# UvsY and a Nanobody: Substitutions Across the Interface

The target is UvsY from Eurybiavirus; the sequence shown may be one domain of it.

Target sequence: MNLETLNDMWEKDSQLNDEKLDHDSLAIPKLHAKYLRLYNNFTTLRDQAELDVKRTYRDRWEYYTGKSEKPFPMKLIKTDVAIYLEADQEYQKSVLKAKYLNQMVESIKTILSAINNRSFHIKNAVEFAKFLKGYEI

Starting binder, a nanobody numbered sequentially along its chain: QVQLQESGGGLVQAGGSLRLSCAASGSDISRDQITWYRQAPGKQREWVATMLSPRANFYASSVEGRFTLSRDNAKNTVYLQMNSLKPEDTAVYYCNLFGIFDNYWGQGTQVTVSS

Co-folded model of the target and the binder:
């Protein structure tokens, strides 16, 4: 699932939520549960990917410093090791994966905030309607 | 190099069922993000369902409650069980293995639902 798919899913889901504005609807709690499950799953994946960044960094450091089984064929001084590590494709892939997953987590968090704000507005409208009925005698 | 092969498509009457398979070769996909897309003639490719992880499945609103993802790790295969099929489900169905740099696609399998 990428950001485009998440945005398309939210666009359709937000329209369905608007169409189910009645007093028996469980649409908002179900919608919240759906996106909370996404949030929890992507948070776990991001946290794992962030740990993988650290492991990849160490594994590539061992490679460039001659401490792996098939080390980098050139002898590097300490300052050059950092240059090679920052440009290492395996390291860059791990960093980009973690950034992608963090962007997904932040996007889902924004969607959850939008769901909560909608629930707050509906609740206030219902409480105001109850107040008006009580005023009528 | 990963290769994906869809199968299980065909002609079925409305209300019927089909099970699509996405079999992978060249790599174990047991922990990968597998997504089903579909494309009807003259339309853009549409997201259908995602197996984000072995225990996390997500569905497009148009198919939720009718379609179910499952996996057989021994066969390195992901399944899409499609129930209560409608004519609007008619499309070529593609499976996708997601990667930030490497996306792998199958050749697709045709599903035709007659009214």
């Amino acid at each position: 699932m990428n950001l485009e798919t998440l945005n398309d899913m939210w666009e359709k889901d937000s329209q369905l939520n608007d169409e189910k504005l009645d007093h028996d609807s469980l649409a908002i709690p179900k919608l919240h549960a759906k996106y909370l499950r996404l949030y929890n799953n992507f948070t776990t994946l991001r946290d794992q990917a962030e740990l993988d960044v650290k492991r990849t960094y160490r594994d590539r450091w061992e490679y460039y410093t001659g401490k792996s089984e098939k080390p980098f064929p050139m002898k590097l001084i300490k300052t050059d090791v950092a240059i090679y590590l920052e440009a290492d494709q395996e390291y860059q892939k791990s960093v980009l994966k973690a950034k992608y997953l963090n962007q997904m987590v932040e996007s889902i968090k924004t969607i959850l905030s939008a769901i909560n704000n909608r629930s707050f507005h509906i609740k206030n409208a219902v409480e105001f309607a109850k107040f008006l009925k009580g005023y009528e005698i | 190099q990963v290769q994906l092969q869809e199968s299980g498509g065909g002609l079925v009457q409305a209300g019927g069922s089909l099970r699509l398979s996405c079999a992978a070769s060249g790599s174990d996909i047991s922990r990968d993000q597998i997504t089903w897309y579909r494309q009807a003639p003259g339309k853009q490719r549409e997201w259908v369902a995602t197996m984000l992880s072995p225990r996390a499945n997500f569905y497009a609103s148009s198919v939720e409650g009718r379609f179910t993802l499952s996996r057989d790790n021994a066969k390195n295969t992901v399944y899409l069980q499609m129930n209560s099929l409608k004519p609007e489900d008619t499309a070529v169905y593609y499976c996708n293995l997601f990667g930030i740099f490497d996306n792998y696609w199958g050749q697709g399998t045709q599903v035709t639902v007659s009214s």

Every structure and every effect on binding described here is computed by a structure prediction model, not measured in a laboratory.

## CDR1 and CDR2

Trial 1. The baseline is the starting design. The variant carries Arg31→Leu in CDR1 and Ser53→Thr in CDR2. Claim: this variant and the baseline are predicted to bind the target about equally. True or false?

Result: False; the variant is predicted to bind better, and both substitutions are carried forward. Residue 31 has no lasting contact with the target as arginine or as leucine. At position 53, serine grazes the target's Asn41, while threonine grazes the target's Leu45 instead. These touches are too light to explain the gain, and the two substitutions cannot be separated.

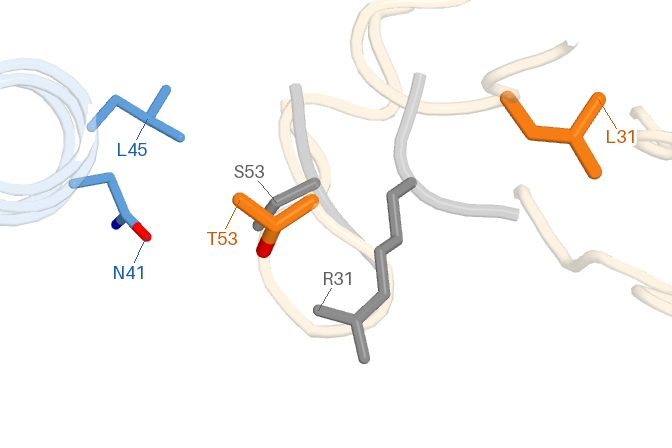
Close-up of Ser53→Thr and Arg31→Leu near target residues Asn41 and Leu45, with old side chains gray, new ones orange and the target's residues blue. In every panel, a dashed line is a polar contact in that particular model; only those that persist from model to model count as bonds in the text.

Trial 2. Two CDR2 residues change: Leu52→Gly and Phe58→Leu. Does the pair undermine what the baseline is already predicted to do well against the target?

Result: Yes, it undermines it, and by a large margin in the prediction; the baseline stays. In the baseline, Leu52 packs against the target's Phe42 and Leu45, and Phe58 lies against the target's Arg37, Leu38 and Asn41. The model finds no dependable placement for the variant, so its new contacts cannot be read. A likely reason is lost bulk: glycine has no side chain to pack, and leucine is smaller than phenylalanine and not aromatic. The pair does not show which loss matters more.

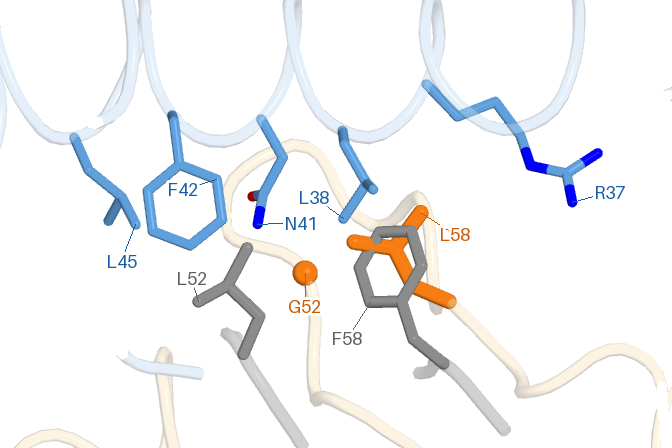
Close-up of Phe58→Leu and Leu52→Gly with target residues Arg37, Leu38, Asn41, Phe42 and Leu45.

Trial 3. The variant has Thr50→Ser and Asn57→Asp, both in CDR2. Tag it with one of: better, worse, tie.

Result: Worse, by prediction, so the baseline is kept. The listed contacts are unchanged. Residue 50 packs on the target's Met1 as threonine and as serine, and the backbone of residue 57 keeps its hydrogen bond to the target's Arg37. One possible reason is that serine lacks threonine's methyl group and offers Met1 less nonpolar surface, but the contacts do not settle this, and Asp57 may also contribute.

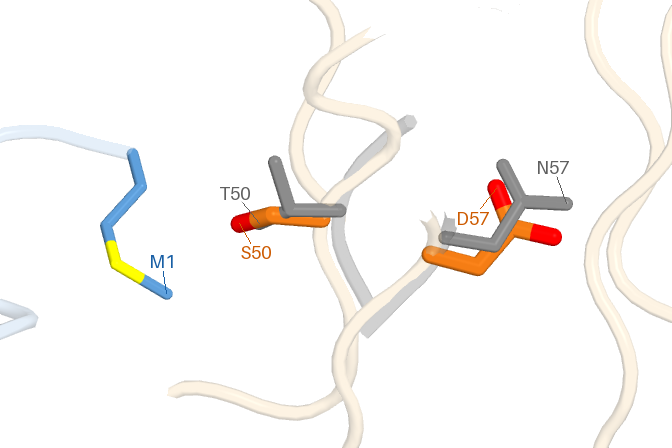
Close-up of Thr50→Ser and Asn57→Asp with target residue Met1.

## CDR2 with its neighbours in CDR1 and CDR3

Trial 4. Thr53→Ser in CDR2 is combined with Ile100→Leu in CDR3. Thinking about this pair for the binder: is it worth it?

Result: Not for binding; no real change is predicted, and the baseline stays. Thr53 only brushes the target's Leu45, and Ser53 only brushes the target's Asn41. In CDR3, the binder's Ile100 packs on the target's Lys97 and Tyr100, whereas Leu100 packs on the target's Leu96 and Tyr100. The near tie is plausible because isoleucine and leucine are both nonpolar and equal in size.

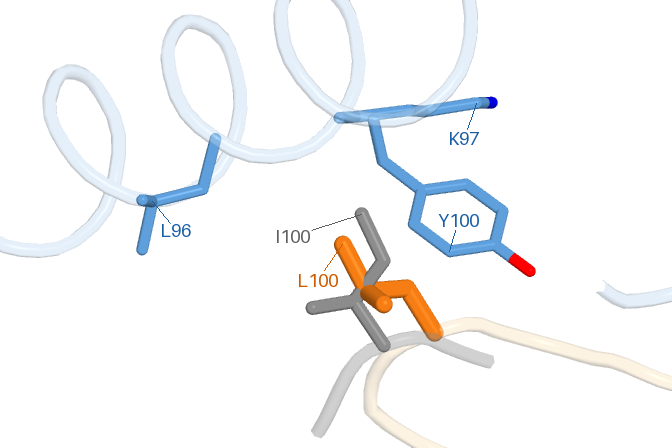
Close-up of Ile100→Leu with target residues Leu96, Lys97 and Tyr100.

Trial 5. Thr35→Met in CDR1 is paired with Phe58→Ser in CDR2. Is this variant predicted to bind the target less well than the baseline?

Result: Yes, far less well, and neither substitution is kept. Thr35 makes only slight contact with the target's Met1, while Phe58 packs across the target's Arg37, Leu38 and Asn41. With both changed, the predicted arrangement is too uncertain to give contacts. Serine is small and polar, so it probably cannot replace the broad aromatic surface of Phe58, though a share of the loss may belong to Met35.

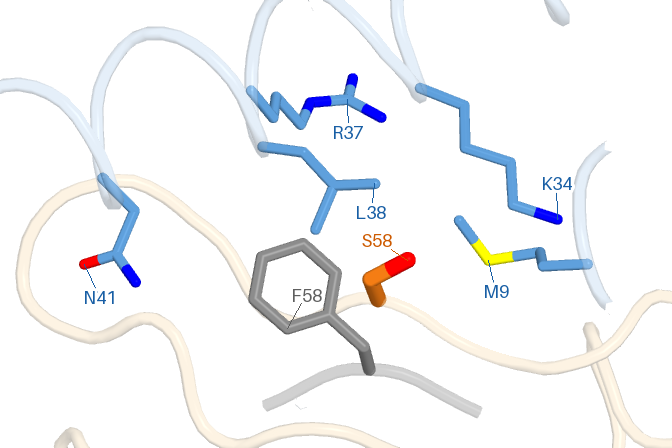
Close-up of Phe58→Ser with target residues Met9, Lys34, Arg37, Leu38 and Asn41.

Trial 6. Thr50→Asp in CDR2 is joined by Phe98→Arg in CDR3. Is the binder–target association predicted to become less stable?

Result: Yes, much less stable, and the baseline is unchanged. Thr50 packs on the target's Met1, and Phe98 packs on the target's Asn2 and Tyr100. No trustworthy position emerges for either replacement. Both introduce a charge where the baseline relies on packing, which is a reasonable explanation for the predicted loss, but the trial does not divide the blame.

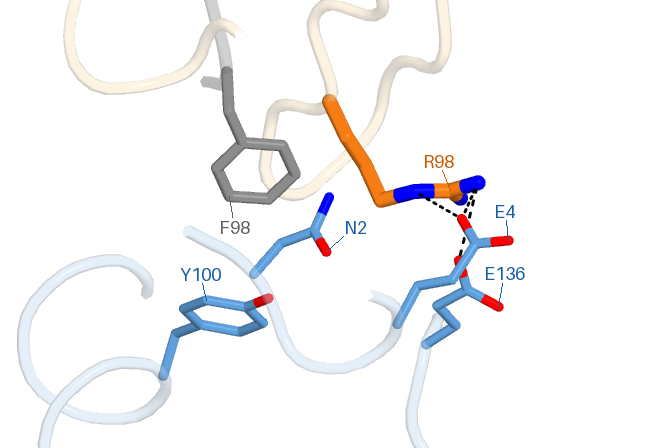
Close-up of Phe98→Arg with target residues Asn2, Glu4, Tyr100 and Glu136.

Trial 7. Pro54→Ser and Ala56→Leu change two more CDR2 residues. Claim: the variant and the baseline are predicted to bind the target about equally. True or false?

Result: False; the variant is predicted to bind far worse, and the baseline stands. This is a large drop for two residues that do little directly: Pro54 has no lasting target contact, and Ala56 only skims the target's Asn41. The variant's own contacts are unresolved. Leucine is much larger than alanine and may not fit beside the target, but the baseline contacts alone do not explain the result.

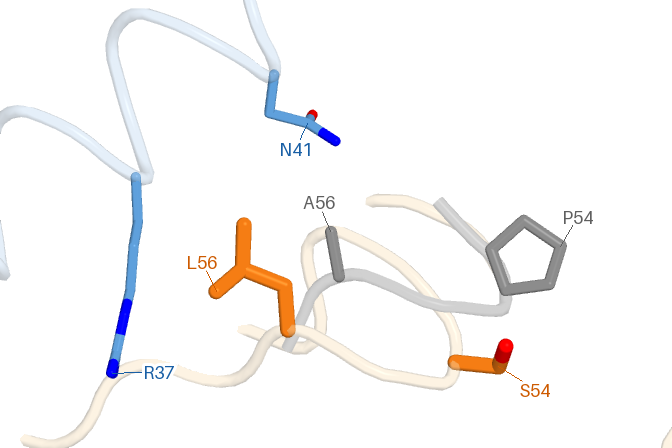
Close-up of Ala56→Leu and Pro54→Ser with target residues Arg37 and Asn41.

Trial 8. The variant combines Phe58→Tyr in CDR2 with Ile100→Val in CDR3. Does the pair undermine what the baseline is already predicted to do well?

Result: Yes, it undermines it, and the baseline remains in place. Phe58 packs on the target's Arg37, Leu38 and Asn41. Tyr58 packs on the target's Met1 and Leu38 and forms a hydrogen bond with Asn41, but its packing on Arg37 is gone. Val100 keeps the contacts of Ile100 with the target's Lys97 and Tyr100 and adds Leu96. The extra polar hydroxyl of tyrosine may suit this packed site less well, although Val100 is not cleared by this trial.

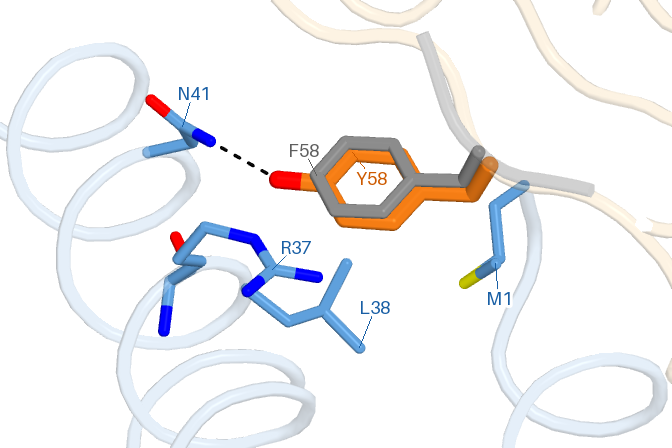
Close-up of Phe58→Tyr with target residues Met1, Arg37, Leu38 and Asn41.

## The CDR2 backbone and the CDR3 packing surface

Trial 9. Leu31→Lys in CDR1 is tested with Asn57→Ile in CDR2. Tag the variant with one of: better, worse, tie.

Result: Tie, by prediction; the baseline does not change. Residue 31 has no steady target contact in either form. Residue 57 holds its hydrogen bond to the target's Arg37 in both forms, which makes sense because the binder's backbone makes that bond, not the side chain. Two contacts also appear nearby: Ala56 packs on the target's Asn41, and the backbone of Tyr59 bonds to the target's Lys34. They bring no predicted gain.

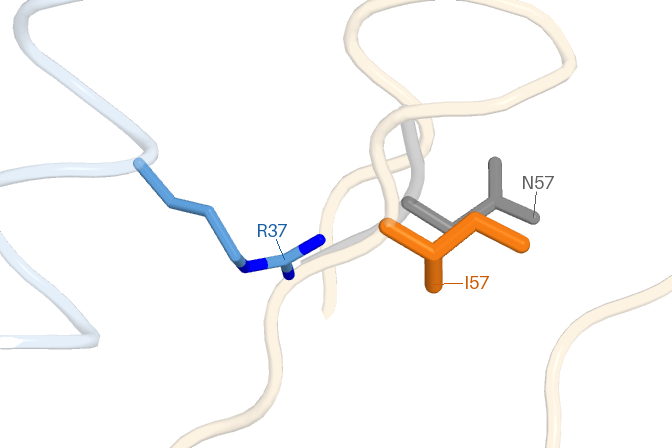
Close-up of Asn57→Ile with target residue Arg37.

Trial 10. Leu52→Phe in CDR2 accompanies Ile100→Leu in CDR3. Thinking about this pair for the binder: is it worth it?

Result: Probably not; binding is predicted to fall, and the baseline is retained. Yet the contact list grows. Leu52 packs on the target's Phe42 and Leu45, and Phe52 reaches Leu38 and Asn41 as well. Leu100 exchanges the target's Lys97 for Leu96 while keeping Tyr100. Elsewhere, the binder's Asp32 forms a salt bridge with the target's Lys97, and Gln33 packs on Met1. Phenylalanine's extra bulk may cost more in fit than it earns, but the contacts do not show this.

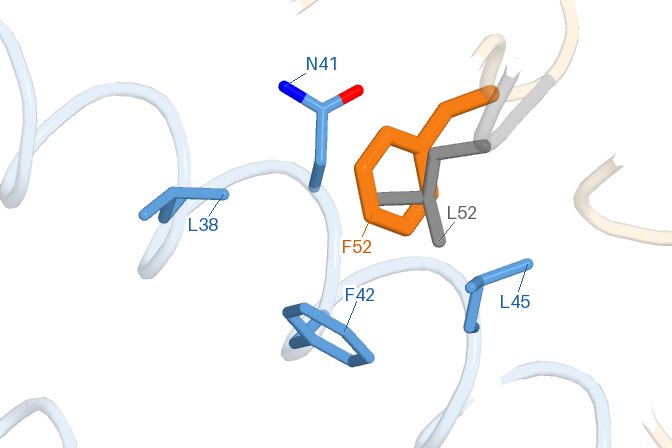
Close-up of Leu52→Phe with target residues Leu38, Asn41, Phe42 and Leu45.

Trial 11. Two CDR2 substitutions are made together: Thr53→Asn and Phe58→Ser. Is this variant predicted to bind the target less well than the baseline?

Result: Yes, far less well, so the baseline carries on. Thr53 has a faint contact with the target's Leu45, while Phe58 packs on Arg37, Leu38 and Asn41. The variant's placement is unreliable. As in Trial 5, exchanging a large aromatic side chain for small, polar serine is the likelier cause, though Asn53 could add to the loss.

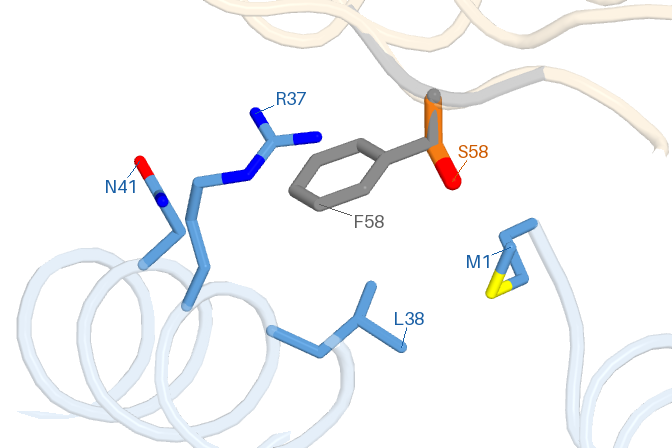
Close-up of Phe58→Ser, the variant laid onto the earlier design's pose, with target residues Met1, Arg37, Leu38 and Asn41.

Trial 12. Asn57→Thr in CDR2 is coupled with Ile100→Val in CDR3. Is the binder–target association predicted to become less stable?

Result: No, the association is predicted to become more stable, and both substitutions join the baseline. The backbone of residue 57 keeps its hydrogen bond to the target's Arg37. Ile100 packs on the target's Lys97 and Tyr100, and Val100 packs on those two and Leu96. Tyr59 also gains a backbone hydrogen bond to the target's Lys34, but the same bond appears in Trial 9 without a gain. Valine remains nonpolar and so can preserve the packing, but the source of the improvement within the pair is unresolved.

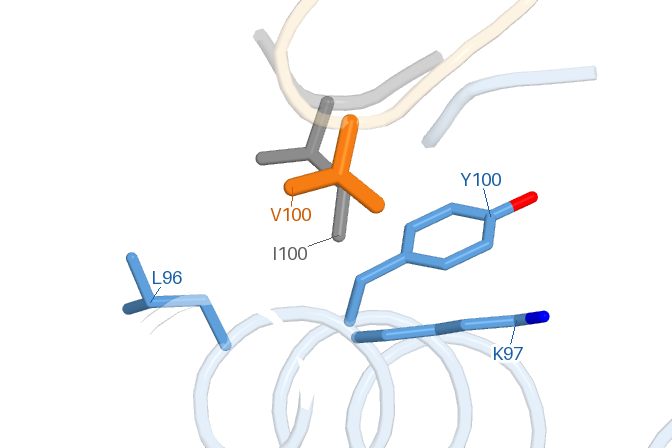
Close-up of Ile100→Val with target residues Leu96, Lys97 and Tyr100.

## CDR1, and the packing of CDR2 and CDR3

Trial 13. Asp32→Tyr and Ile34→Val both fall in CDR1. Claim: the variant and the baseline are predicted to bind the target about equally. True or false?

Result: False; the variant is predicted to bind better, and it becomes the baseline. Neither residue has a steady target contact before or after the change. The contacts therefore offer no explanation, and the gain belongs to the pair, not to either substitution alone.

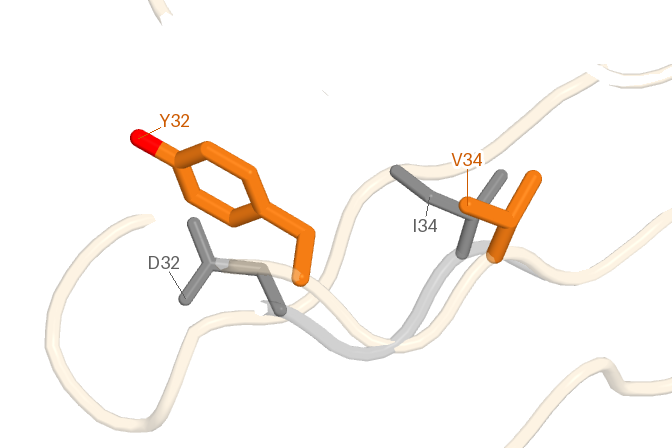
Close-up of Asp32→Tyr and Ile34→Val, with no target residue close enough to be drawn.

Trial 14. In CDR2, Leu52→Lys is combined with Thr53→Ser. Does the pair undermine what the baseline is already predicted to do well?

Result: Yes, severely, and the baseline is kept. Leu52 packs on the target's Phe42 and Leu45, and in this baseline Thr53 also packs on Leu45. The model cannot place the variant with confidence. Lysine brings a positive charge to a nonpolar patch, a probable reason for the predicted loss. Thr53→Ser came with a near tie in Trial 4, which points suspicion towards Lys52 without proving it.

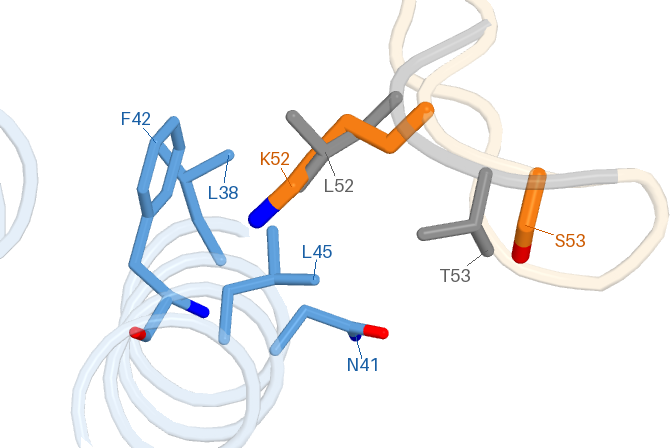
Close-up of Leu52→Lys and Thr53→Ser, the variant laid onto the earlier design's pose, with target residues Leu38, Asn41, Phe42 and Leu45.

Trial 15. Tyr59→Lys in CDR2 is paired with Phe98→Glu in CDR3. Tag the variant with one of: better, worse, tie.

Result: Worse, and by a wide predicted margin; the baseline holds. The backbone of Tyr59 bonds to the target's Lys34, and Phe98 packs on the target's Tyr100. The variant yields no clear picture of what replaces these contacts. Glutamate is charged and not aromatic, so it is probably a poor substitute for Phe98, but the effect of Lys59 is not isolated.

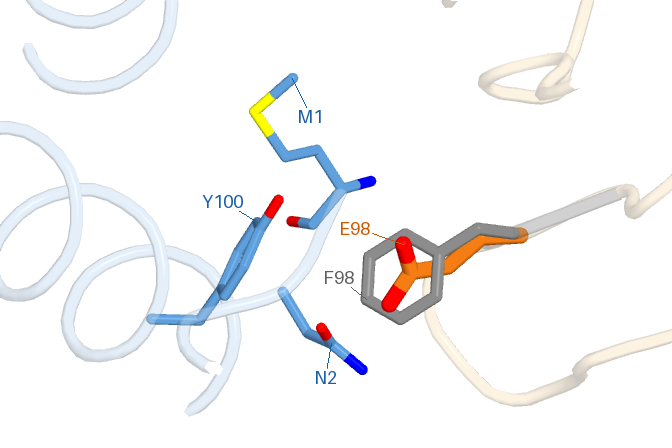
Close-up of Phe98→Glu, the variant laid onto the earlier design's pose, with target residues Met1, Asn2 and Tyr100.

Trial 16. The CDR2 substitutions are Thr50→Asn and Thr53→Asp. Thinking about this pair for the binder: is it worth it?

Result: Probably not; binding is predicted to fall sharply, and the baseline stays. Thr50 packs on the target's Met1, and Thr53 packs on the target's Leu45. Neither contact can be traced in the variant, whose pose is poorly defined. Asparagine is more polar than threonine and aspartate is charged, so both probably suit these nonpolar partners less well.

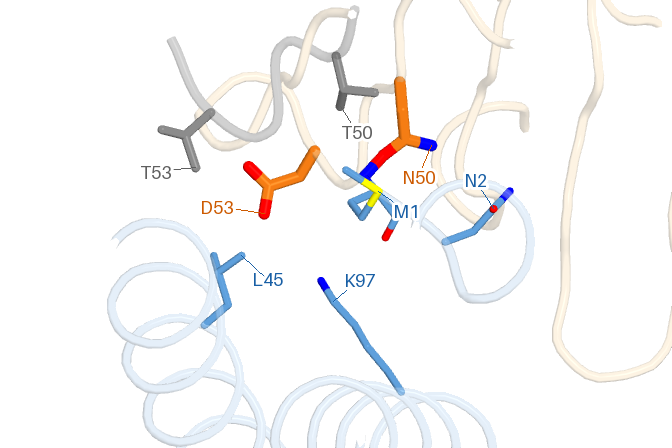
Close-up of Thr50→Asn and Thr53→Asp with target residues Met1, Asn2, Leu45 and Lys97.

## The final design

The overall best is the variant from Trial 13. It carries Arg31→Leu, Asp32→Tyr, Ile34→Val, Ser53→Thr, Asn57→Thr and Ile100→Val, and is predicted to bind far better than the starting design, with moderate confidence in its interface.

Final binder sequence: QVQLQESGGGLVQAGGSLRLSCAASGSDISLYQVTWYRQAPGKQREWVATMLTPRATFYASSVEGRFTLSRDNAKNTVYLQMNSLKPEDTAVYYCNLFGVFDNYWGQGTQVTVSS

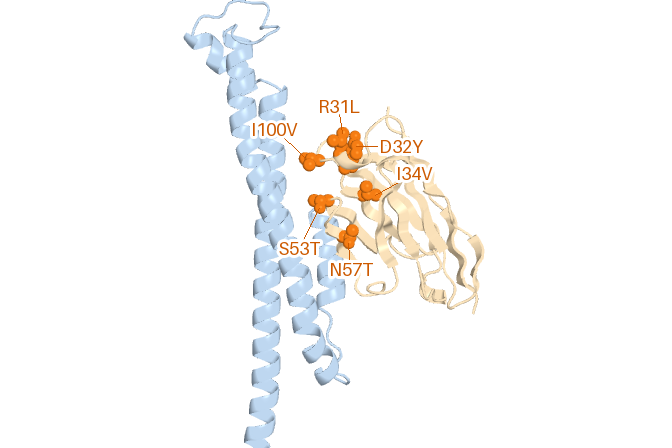
The whole final complex, with the target pale blue, the binder pale orange and the side chains that differ from the start shown as orange spheres.

## What this target wants from a binder

The predictions favor a nonpolar surface laid across the target's helices. Position 58 favors phenylalanine against Arg37, Leu38 and Asn41: tyrosine fares worse, and leucine and serine far worse, always alongside another change. Position 52 favors leucine against Phe42 and Leu45; pairs with phenylalanine, glycine or lysine all lose ground. Position 98 favors an aromatic side chain near the target's Tyr100, and pairs that put a charge there fail badly in the model.

Position 100 tolerates medium-sized nonpolar side chains, but its partner substitutions blur any ranking of isoleucine, leucine and valine. Threonine serves at 50, beside Met1, and at 53, beside Leu45. Serine at 53 may be nearly as good, while the pairs bringing asparagine or aspartate to either position are predicted to be far worse.

Position 57 contacts Arg37 through its backbone, so its side chain has some freedom, though aspartate appears in a losing pair. Pro54 and Ala56 are best left alone, since changing both is costly for reasons the contacts do not reveal. The CDR1 changes at 31, 32 and 34 accompany gains without touching the target, so a lack of contact does not make a position irrelevant.

Finally, Glu46 forms a salt bridge with the target's Lys12, Trp47 packs on Met1, Thr5 and Met9, and Phe101 packs on Lys93 and Leu96. None of the three is varied here, so keeping them is a sensible default, not a tested lesson.